# Editing a nanobody against a GFA family protein from Ilumatobacter sp.

Target, a GFA family protein from Ilumatobacter sp.: MTGTTDAAVTNGSCMCREIRFQVTGPIRNVLQCHCVRCRKFTGNFTATSGAPSSSISFESNTTLKWFHPADDANVMYGFCATCGSSMFWRLLDADDGHWSIHAGAFDDAVGLSTEAIWYADHAAEYTALDPAPPH

Starting nanobody (VHH): QVQLQESGGGLVQAGGSLRLSCAASGNTPGLYGLGWYRQAPGKEREFVAAIYSLDYTPYADSVKGRFTISRDNAKNTVYLQMNSLKPEDTAVYYCASGTRPYWGQGTQVTVSS

A model of the two together, with the target as the first chain:
């Protein structure tokens, strides 16, 4: 089990930088989700780190929008309304204080690894699930 | 299809205990991202507990101190130990992975006074 330390500060942003955020303290390793929603939202699959909501602060979030799937209004997919970057996932009905953060939104390498792959049997036909395909 | 199978529900008196099981198909090392949810009649489905790495196991306020989520990687199973059960814990309990695209049949927990 790995992740960042309690003292770590991790910066993230969307492509256009209208959304800029900082996570103070530990972030979890990456969970992948290959379900149809996550494929549609990102164009491939989600790969999320995460942290308690209390650990996340925004310098700017004016373009942050949330999409609620029709079949579960409590699921919230966060994105930048200007540039379209897929940023966050959370539950409206969960008082768990946990946000999933698309690991690609972090500005710098943070030493994360993938620790679970959910719905691998729904992965797109072109997706390699092994660490390094020979091609 | 990925399958999560809930079991362990039943009828129990207030103050009693039950342990629910969520058996996951496939190889999901660490079982991270699994959570428990519940739905009482006439209410929306609500979050109960989830298990993440770094010992992060968030709980809904209504169950903190009474419920414990845990995992057994050898059995590919996540558990919800429910202690000090109350009639308001009566619900169908579901397990789901983080984005919750698919719901199973759930397992009924009924707590009588």
């Amino acid at each position: 089990m790995t992740g960042t330390t309690d003292a770590a500060v991790t910066n993230g942003s969307c492509m256009c930088r209208e959304i800029r955020f900082q996570v103070t303290g530990p972030i979890r390793n990456v969970l992948q989700c290959h379900c149809v929603r996550c494929r549609k939202f990102t164009g491939n699959f989600t790969a999320t780190s995460g942290a308690p909501s209390s650990s996340i602060s925004f310098e700017s979030n004016t373009t942050l929008k949330w999409f609620h799937p029709a079949d579960d209004a409590n699921v919230m997919y966060g994105f930048c309304a200007t540039c379209g970057s897929s940023m966050f996932w959370r539950l409206l009905d969960a008082d768990d204080g946990h946000w999933s953060i698309h690991a690609g939104a972090f500005d710098d390498a943070v030493g994360l690894s993938t620790e679970a792959i959910w719905y691998a049997d729904h992965a797109a036909e072109y997706t390699a699930l092994d660490p390094a395909p020979p091609h | 299809q990925v399958q999560l199978q809930e079991s362990g529900g039943g009828l129990v008196q207030a103050g009693g205990s039950l342990r629910l099981s969520c058996a996951a198909s496939g190889n999901t090392p660490g079982l991270y991202g699994l959570g428990w949810y519940r739905q009482a009649p006439g209410k929306e489905r609500e979050f109960v507990a989830a298990i993440y790495s770094l010992d992060y196991t968030p709980y809904a306020d209504s169950v903190k101190g009474r419920f414990t989520i845990s995992r057994d990687n050898a059995k590919n199973t996540v558990y919800l130990q429910m202690n000090s059960l109350k009639p308001e814990d009566t619900a169908v309990y579901y397990c789901a992975s983080g984005t919750r695209p698919y719901w199973g049949q759930g397992t009924q927990v009924t707590v009588s006074s």

At the starting site, the binder's CDR1 lay against target E115 and W118, CDR2 against R28, L31, P52 and H98, and CDR3 against C33, W118 and Y119. Framework residues also reached target L91, A94 and D96. Numbering is sequential along each chain and follows no antibody scheme. Nothing was measured: all structures and effects on binding were computed. Each mutant was compared with the parent sequence, the best design up to that point.

## 1. Y32F+S53L

The binder was modified through Y32F+S53L, and its predicted affinity fell sharply. In the parent, Y32 of CDR1 packed against target E115 and made a backbone hydrogen bond to W118, while S53 of CDR2 hydrogen-bonded to E115. The edits removed both hydroxyls near this acid, but the mutant could not be placed reliably, so the cause remained uncertain.

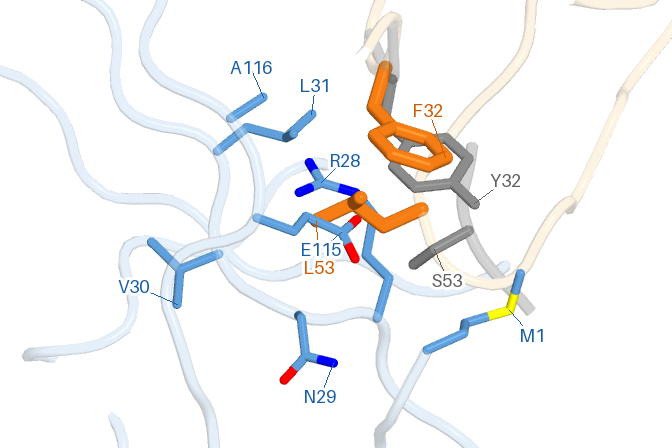
Y32F+S53L laid onto the parent's pose near target R28, L31 and E115, with old side chains gray, new ones orange and target residues blue. These views use one predicted model apiece and draw its polar contacts as dashes; the text goes by what most predictions agree on, which may be fewer bonds.

## 2. L54H+S97F+G98E+R100Q

With L54H+S97F+G98E+R100Q in place, predicted binding rose. In CDR3, S97 had touched only target W118, whereas F97 lay against L31, C33, W118 and Y119, a surface suited to a nonpolar ring. Binder E98, replacing a glycine that grazed target W89, packed against that residue, formed a salt bridge with R28 and hydrogen-bonded to target S100. Binder Q100 met target C35, R37 and Y77, while H54 only brushed M1. All four edits were carried forward, their separate contributions unresolved.

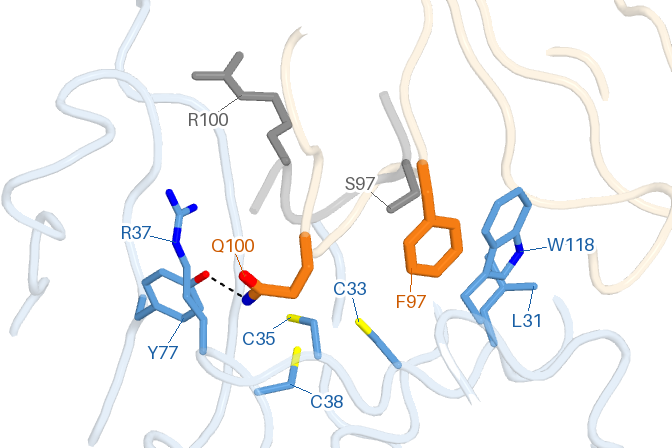
S97F and R100Q with target L31, C33, C35, R37, Y77 and W118.

## 3. Y32I+L34K

When Y32I+L34K was introduced, the modelled complex was far weaker. Both CDR1 residues had contacted target W118, with L34 packing directly against it. Lysine may have put a charge where a nonpolar contact was needed, although no dependable pose emerged and the loss of the Y32 ring could also have mattered.

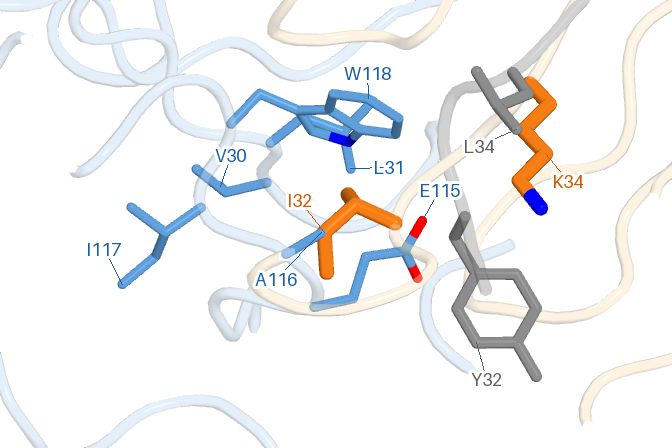
Y32I+L34K laid onto the parent's pose beside target E115, I117 and W118.

## 4. L34K+Y56F

The edits L34K+Y56F greatly lowered predicted affinity. Binder L34 had rested on target W118, and Y56 of CDR2 on target R28; the mutant's position was uncertain. This second large loss involving L34K cast suspicion on the lysine without clearing Y56F.

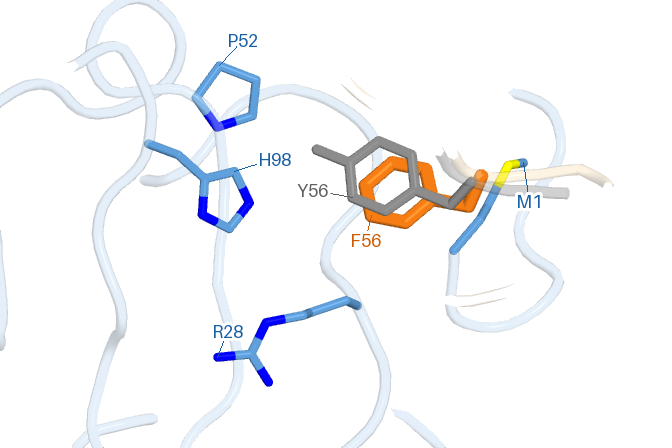
Y56F laid onto the parent's pose near target R28, P52 and H98.

## 5. H54L

With H54L in place, computed binding rose. The CDR2 histidine had scarcely reached target M1, whereas the restored leucine packed against M1 and T2, plausibly a better nonpolar fit. Binder R45 also gained a backbone hydrogen bond to target N74. The edit was kept, which implied that the earlier gain had come from CDR3.

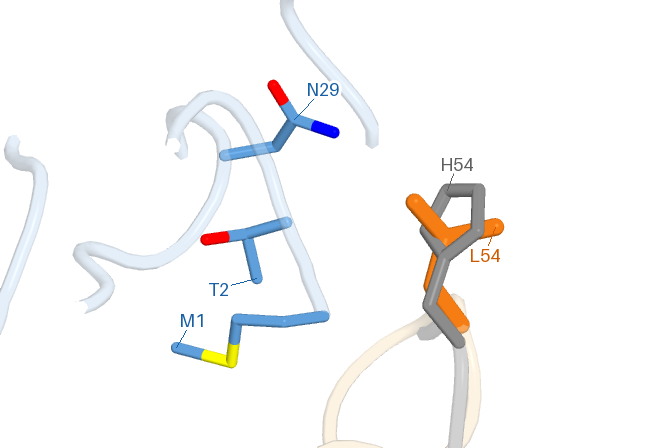
H54L with target M1, T2 and N29.

## 6. L34I+L54G+P58T+Q100F

When L34I+L54G+P58T+Q100F was introduced, the predicted complex was much weaker. The replaced residues had packed against target W118, M1 and T2, H98, and Y119, respectively. Glycine removed a side chain and threonine probably loosened CDR2, but without a credible pose no single edit could be blamed.

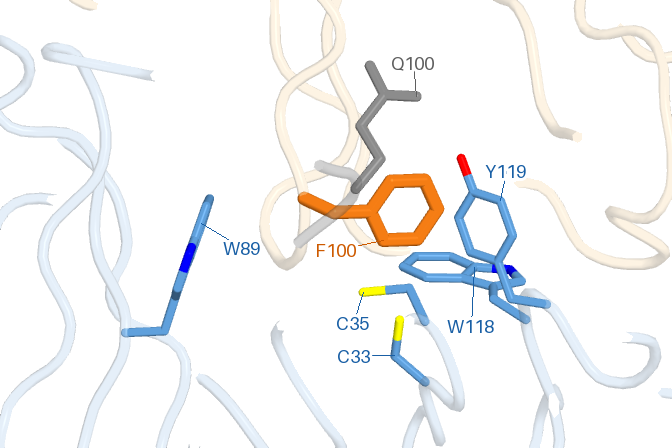
Q100F with target C33, C35, W89, W118 and Y119.

## 7. Y32W+S53Y+Y56W+P101E

The binder was changed through Y32W+S53Y+Y56W+P101E, and its expected affinity dropped steeply. Binder Y32 and S53 had adjoined target E115, Y56 had hydrogen-bonded to target H98, and P101 had packed against C35 and R37. Three enlarged side chains may have crowded the interface, though the mutant had no settled placement to confirm this.

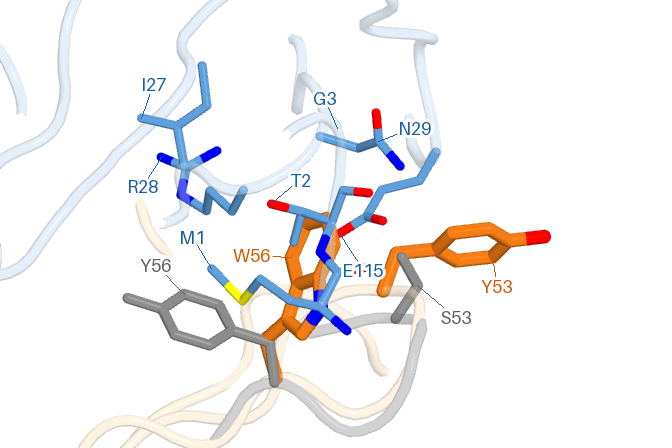
S53Y and Y56W laid onto the parent's pose near target T2, R28 and E115.

## 8. Y56W+Q100R

With Y56W+Q100R in place, predicted binding rose. Binder Y56 had touched target T2 and R28 and hydrogen-bonded to H98. The broader W56 ring gave up that bond but spread over target P26, I27, R28, G50, A51 and P52, a largely nonpolar patch. In CDR3, Q100 had lain against target Y119; the restored arginine instead paired with D72 and packed against V75. Either change could have helped, and both were carried forward.

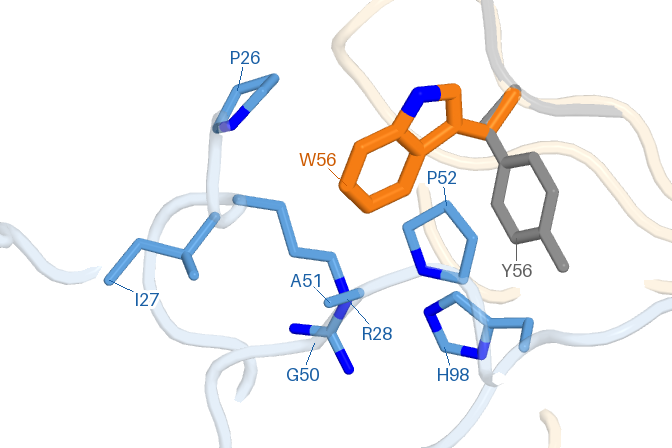
Y56W, with the old binder laid onto the new pose, among target P26, I27, R28, G50, A51 and P52.

## 9. G33W

When G33W was introduced, the computed complex was far weaker, with no reliable binding geometry. This CDR1 glycine had only grazed target L31. There was probably no room for tryptophan, or the loop needed a backbone shape that glycine allows.

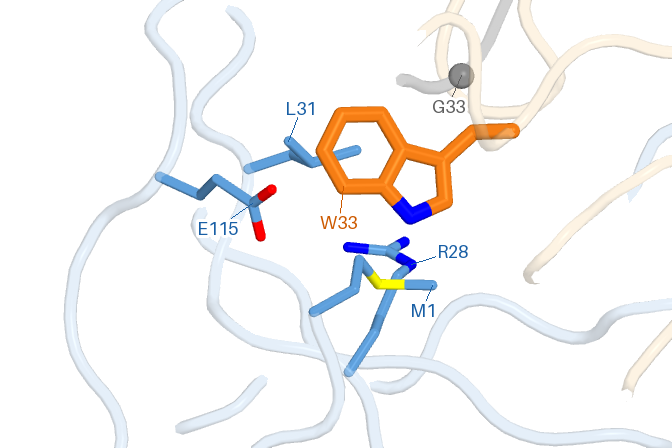
G33W with target R28, L31 and E115.

## 10. P101D

The single edit P101D sharply reduced predicted affinity. The CDR3 proline had packed against target C35 and R37. Although aspartate might have paired with that arginine, no convincing pose was found. Proline's compact nonpolar ring, or its restraint of the loop, may have mattered more than a complementary charge.

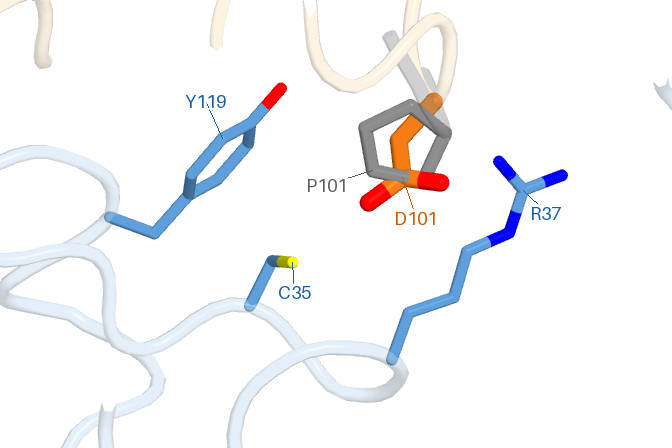
P101D with target C35, R37 and Y119.

## 11. F97L

With F97L in place, modelled binding fell steeply. Leucine kept the CDR3 contacts with target W118 and Y119 but lost those with L31 and C33. Nonpolar character alone seemed insufficient; the longer, flat phenyl ring apparently spanned the whole patch.

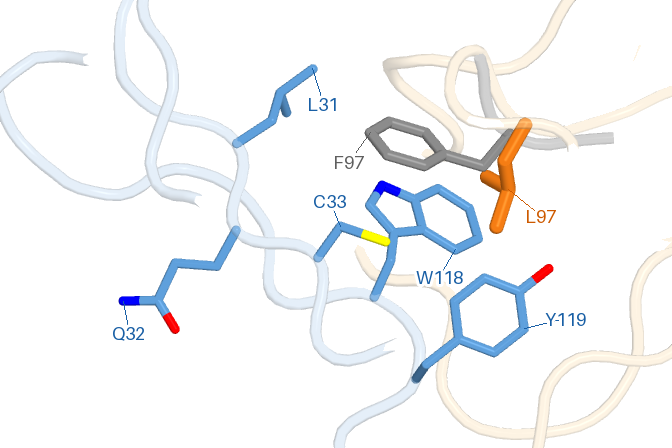
F97L with target L31, C33, W118 and Y119.

## 12. G26E+T28L+P101F+Y102D

When G26E+T28L+P101F+Y102D was introduced, the predicted complex was weaker. In CDR1, position 26 still made no lasting contact and position 28 stayed on target W118. Binder Y102 had packed against target C35, Y119 and H122 and hydrogen-bonded to H122 and the V36 backbone, whereas D102 held no stable contact. Binder F101 took over that packing but lacked proline's contact with target R37, perhaps compensating only in part.

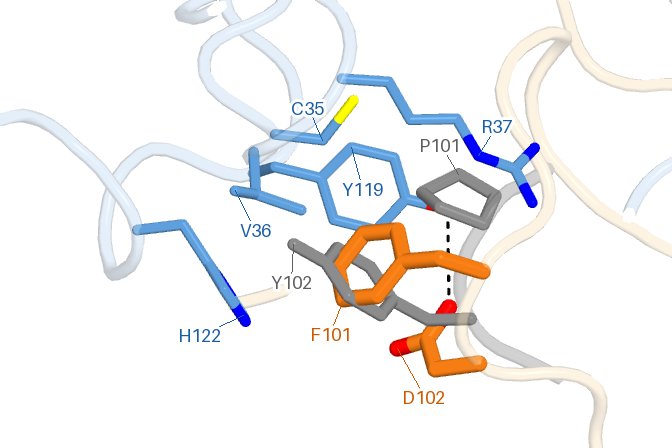
P101F and Y102D with target C35, V36, R37, Y119 and H122.

## 13. P58N+T99Y

The binder was modified through P58N+T99Y, and its computed affinity fell sharply. In CDR2, N58 gained a hydrogen bond to target D93 and packing against G97. In CDR3, Y99 kept threonine's packing against target C33, C38 and W89, and exchanged a backbone hydrogen bond to R37 for bonds to target T48 and S100. These contacts did not explain the loss; strain from the larger ring or the missing proline was possible.

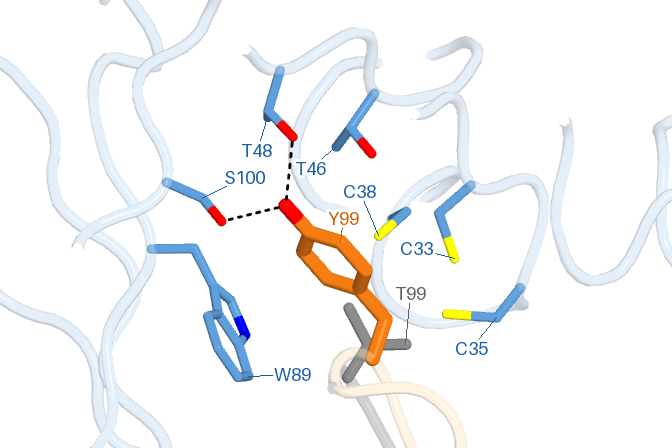
T99Y with target C33, C38, T48, W89 and S100.

## 14. F97Y

With F97Y in place, predicted binding fell. Tyrosine retained target W118 and Y119 and added a backbone hydrogen bond to Y119, but, like leucine, lost L31 and C33. Its hydroxyl probably suited that nonpolar surface poorly and displaced the ring.

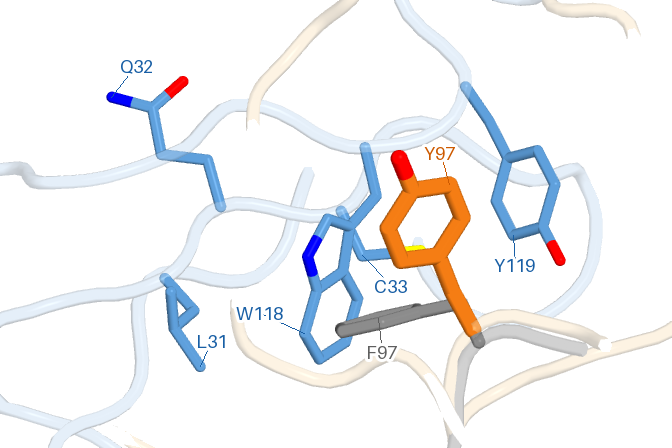
F97Y with target L31, C33, W118 and Y119.

## 15. T99S+R100K

When T99S+R100K was introduced, the modelled complex was essentially no different in strength. Binder S99 lost packing against target C33, C38 and W89, kept the backbone bond to R37 and hydrogen-bonded to D72. Binder K100 lacked arginine's salt bridge with D72 and lay against target C33, C35 and Y119. The exchanges may have balanced, and the parent sequence was retained.

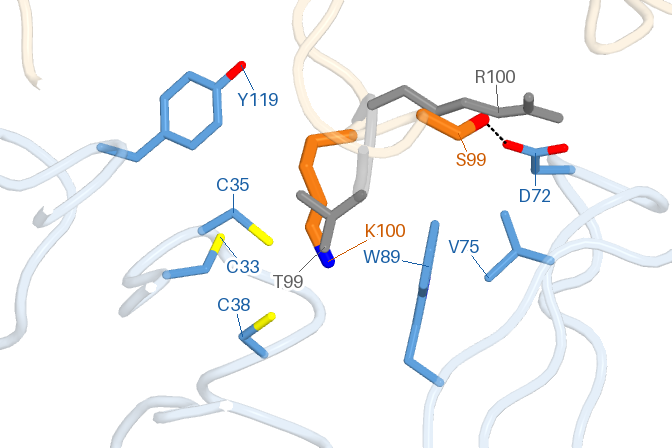
T99S and R100K with target C33, C35, D72, W89 and Y119.

## 16. T99A+Y102F

The edits T99A+Y102F raised predicted affinity. Binder A99 lost threonine's packing and backbone bond, only skimming target R37, D72, V75, W89 and L91. Binder F102 kept the packing against target C35, Y119 and H122 without tyrosine's hydrogen bonds. Elsewhere, binder P29 gained target I117, while Y32 and S53 lost their hydrogen bonds to W118 and E115. The contacts did not account for the gain, though burying fewer hydroxyls may have helped. Both edits were kept.

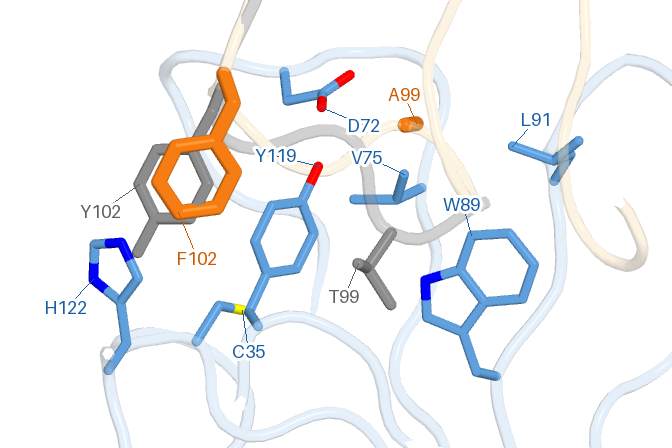
T99A and Y102F with target C35, W89, L91, Y119 and H122.

## 17. Y32R+S53K

With Y32R+S53K in place, expected binding fell sharply, and no trustworthy pose remained. Both parent residues had by then only brushed target E115, with S53 also near R28. The long cations could have paired with E115, but may instead have crowded the site or been repelled by R28.

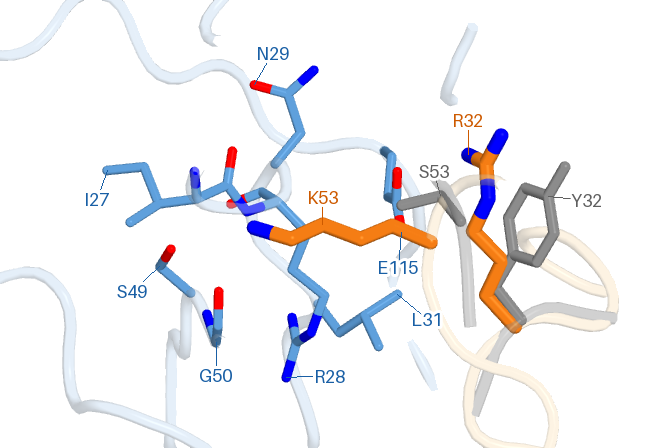
Y32R and S53K laid onto the parent's pose near target R28, L31 and E115.

## The final design and what the target favored

The best design was mutant 16: QVQLQESGGGLVQAGGSLRLSCAASGNTPGLYGLGWYRQAPGKEREFVAAIYSLDWTPYADSVKGRFTISRDNAKNTVYLQMNSLKPEDTAVYYCAFEARPFWGQGTQVTVSS

It differed from the start by Y56W+S97F+G98E+T99A+Y102F. Its predicted binding was far stronger, and its interface was modelled with confidence.

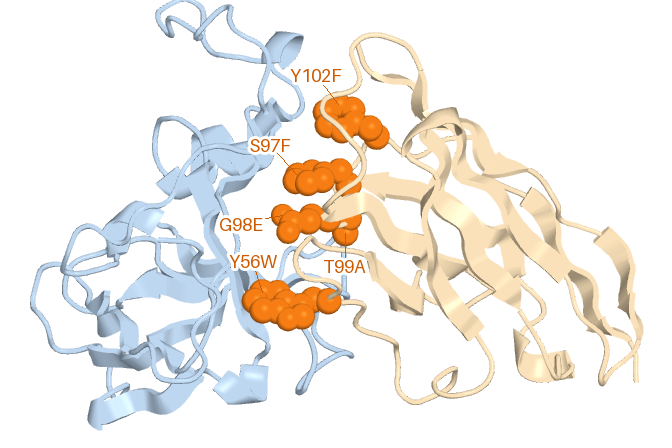
The whole final complex, with the target pale blue, the binder pale orange and side chains that differ from the start as orange spheres.

The predictions favored broad aromatic packing. The clearest case was phenylalanine at binder position 97, spanning target L31, C33, W118 and Y119, where neither leucine nor tyrosine was an adequate substitute. Binder W56 covered target P26 to R28 and G50 to P52, F102 lay against C35, Y119 and H122, and E98 supplied an acid for target R28, although none of these three was tested alone. Leucine was preferred to histidine at binder position 54. Position 99 accommodated small residues, and position 100 took arginine or lysine, with R100 finally packing against target C33, C35, C38 and Y119.

The predictions also favored keeping binder G33 and P101, and avoiding bulk at the first and an acid at the second. Binder Y32, S53, L34 on target W118, and P58 seemed best left alone, though they were changed only in combinations. Extra hydrogen bonds and charges that merely looked complementary were unreliable guides; the computed results favored a close nonpolar fit around target L31, C33, W118 and Y119.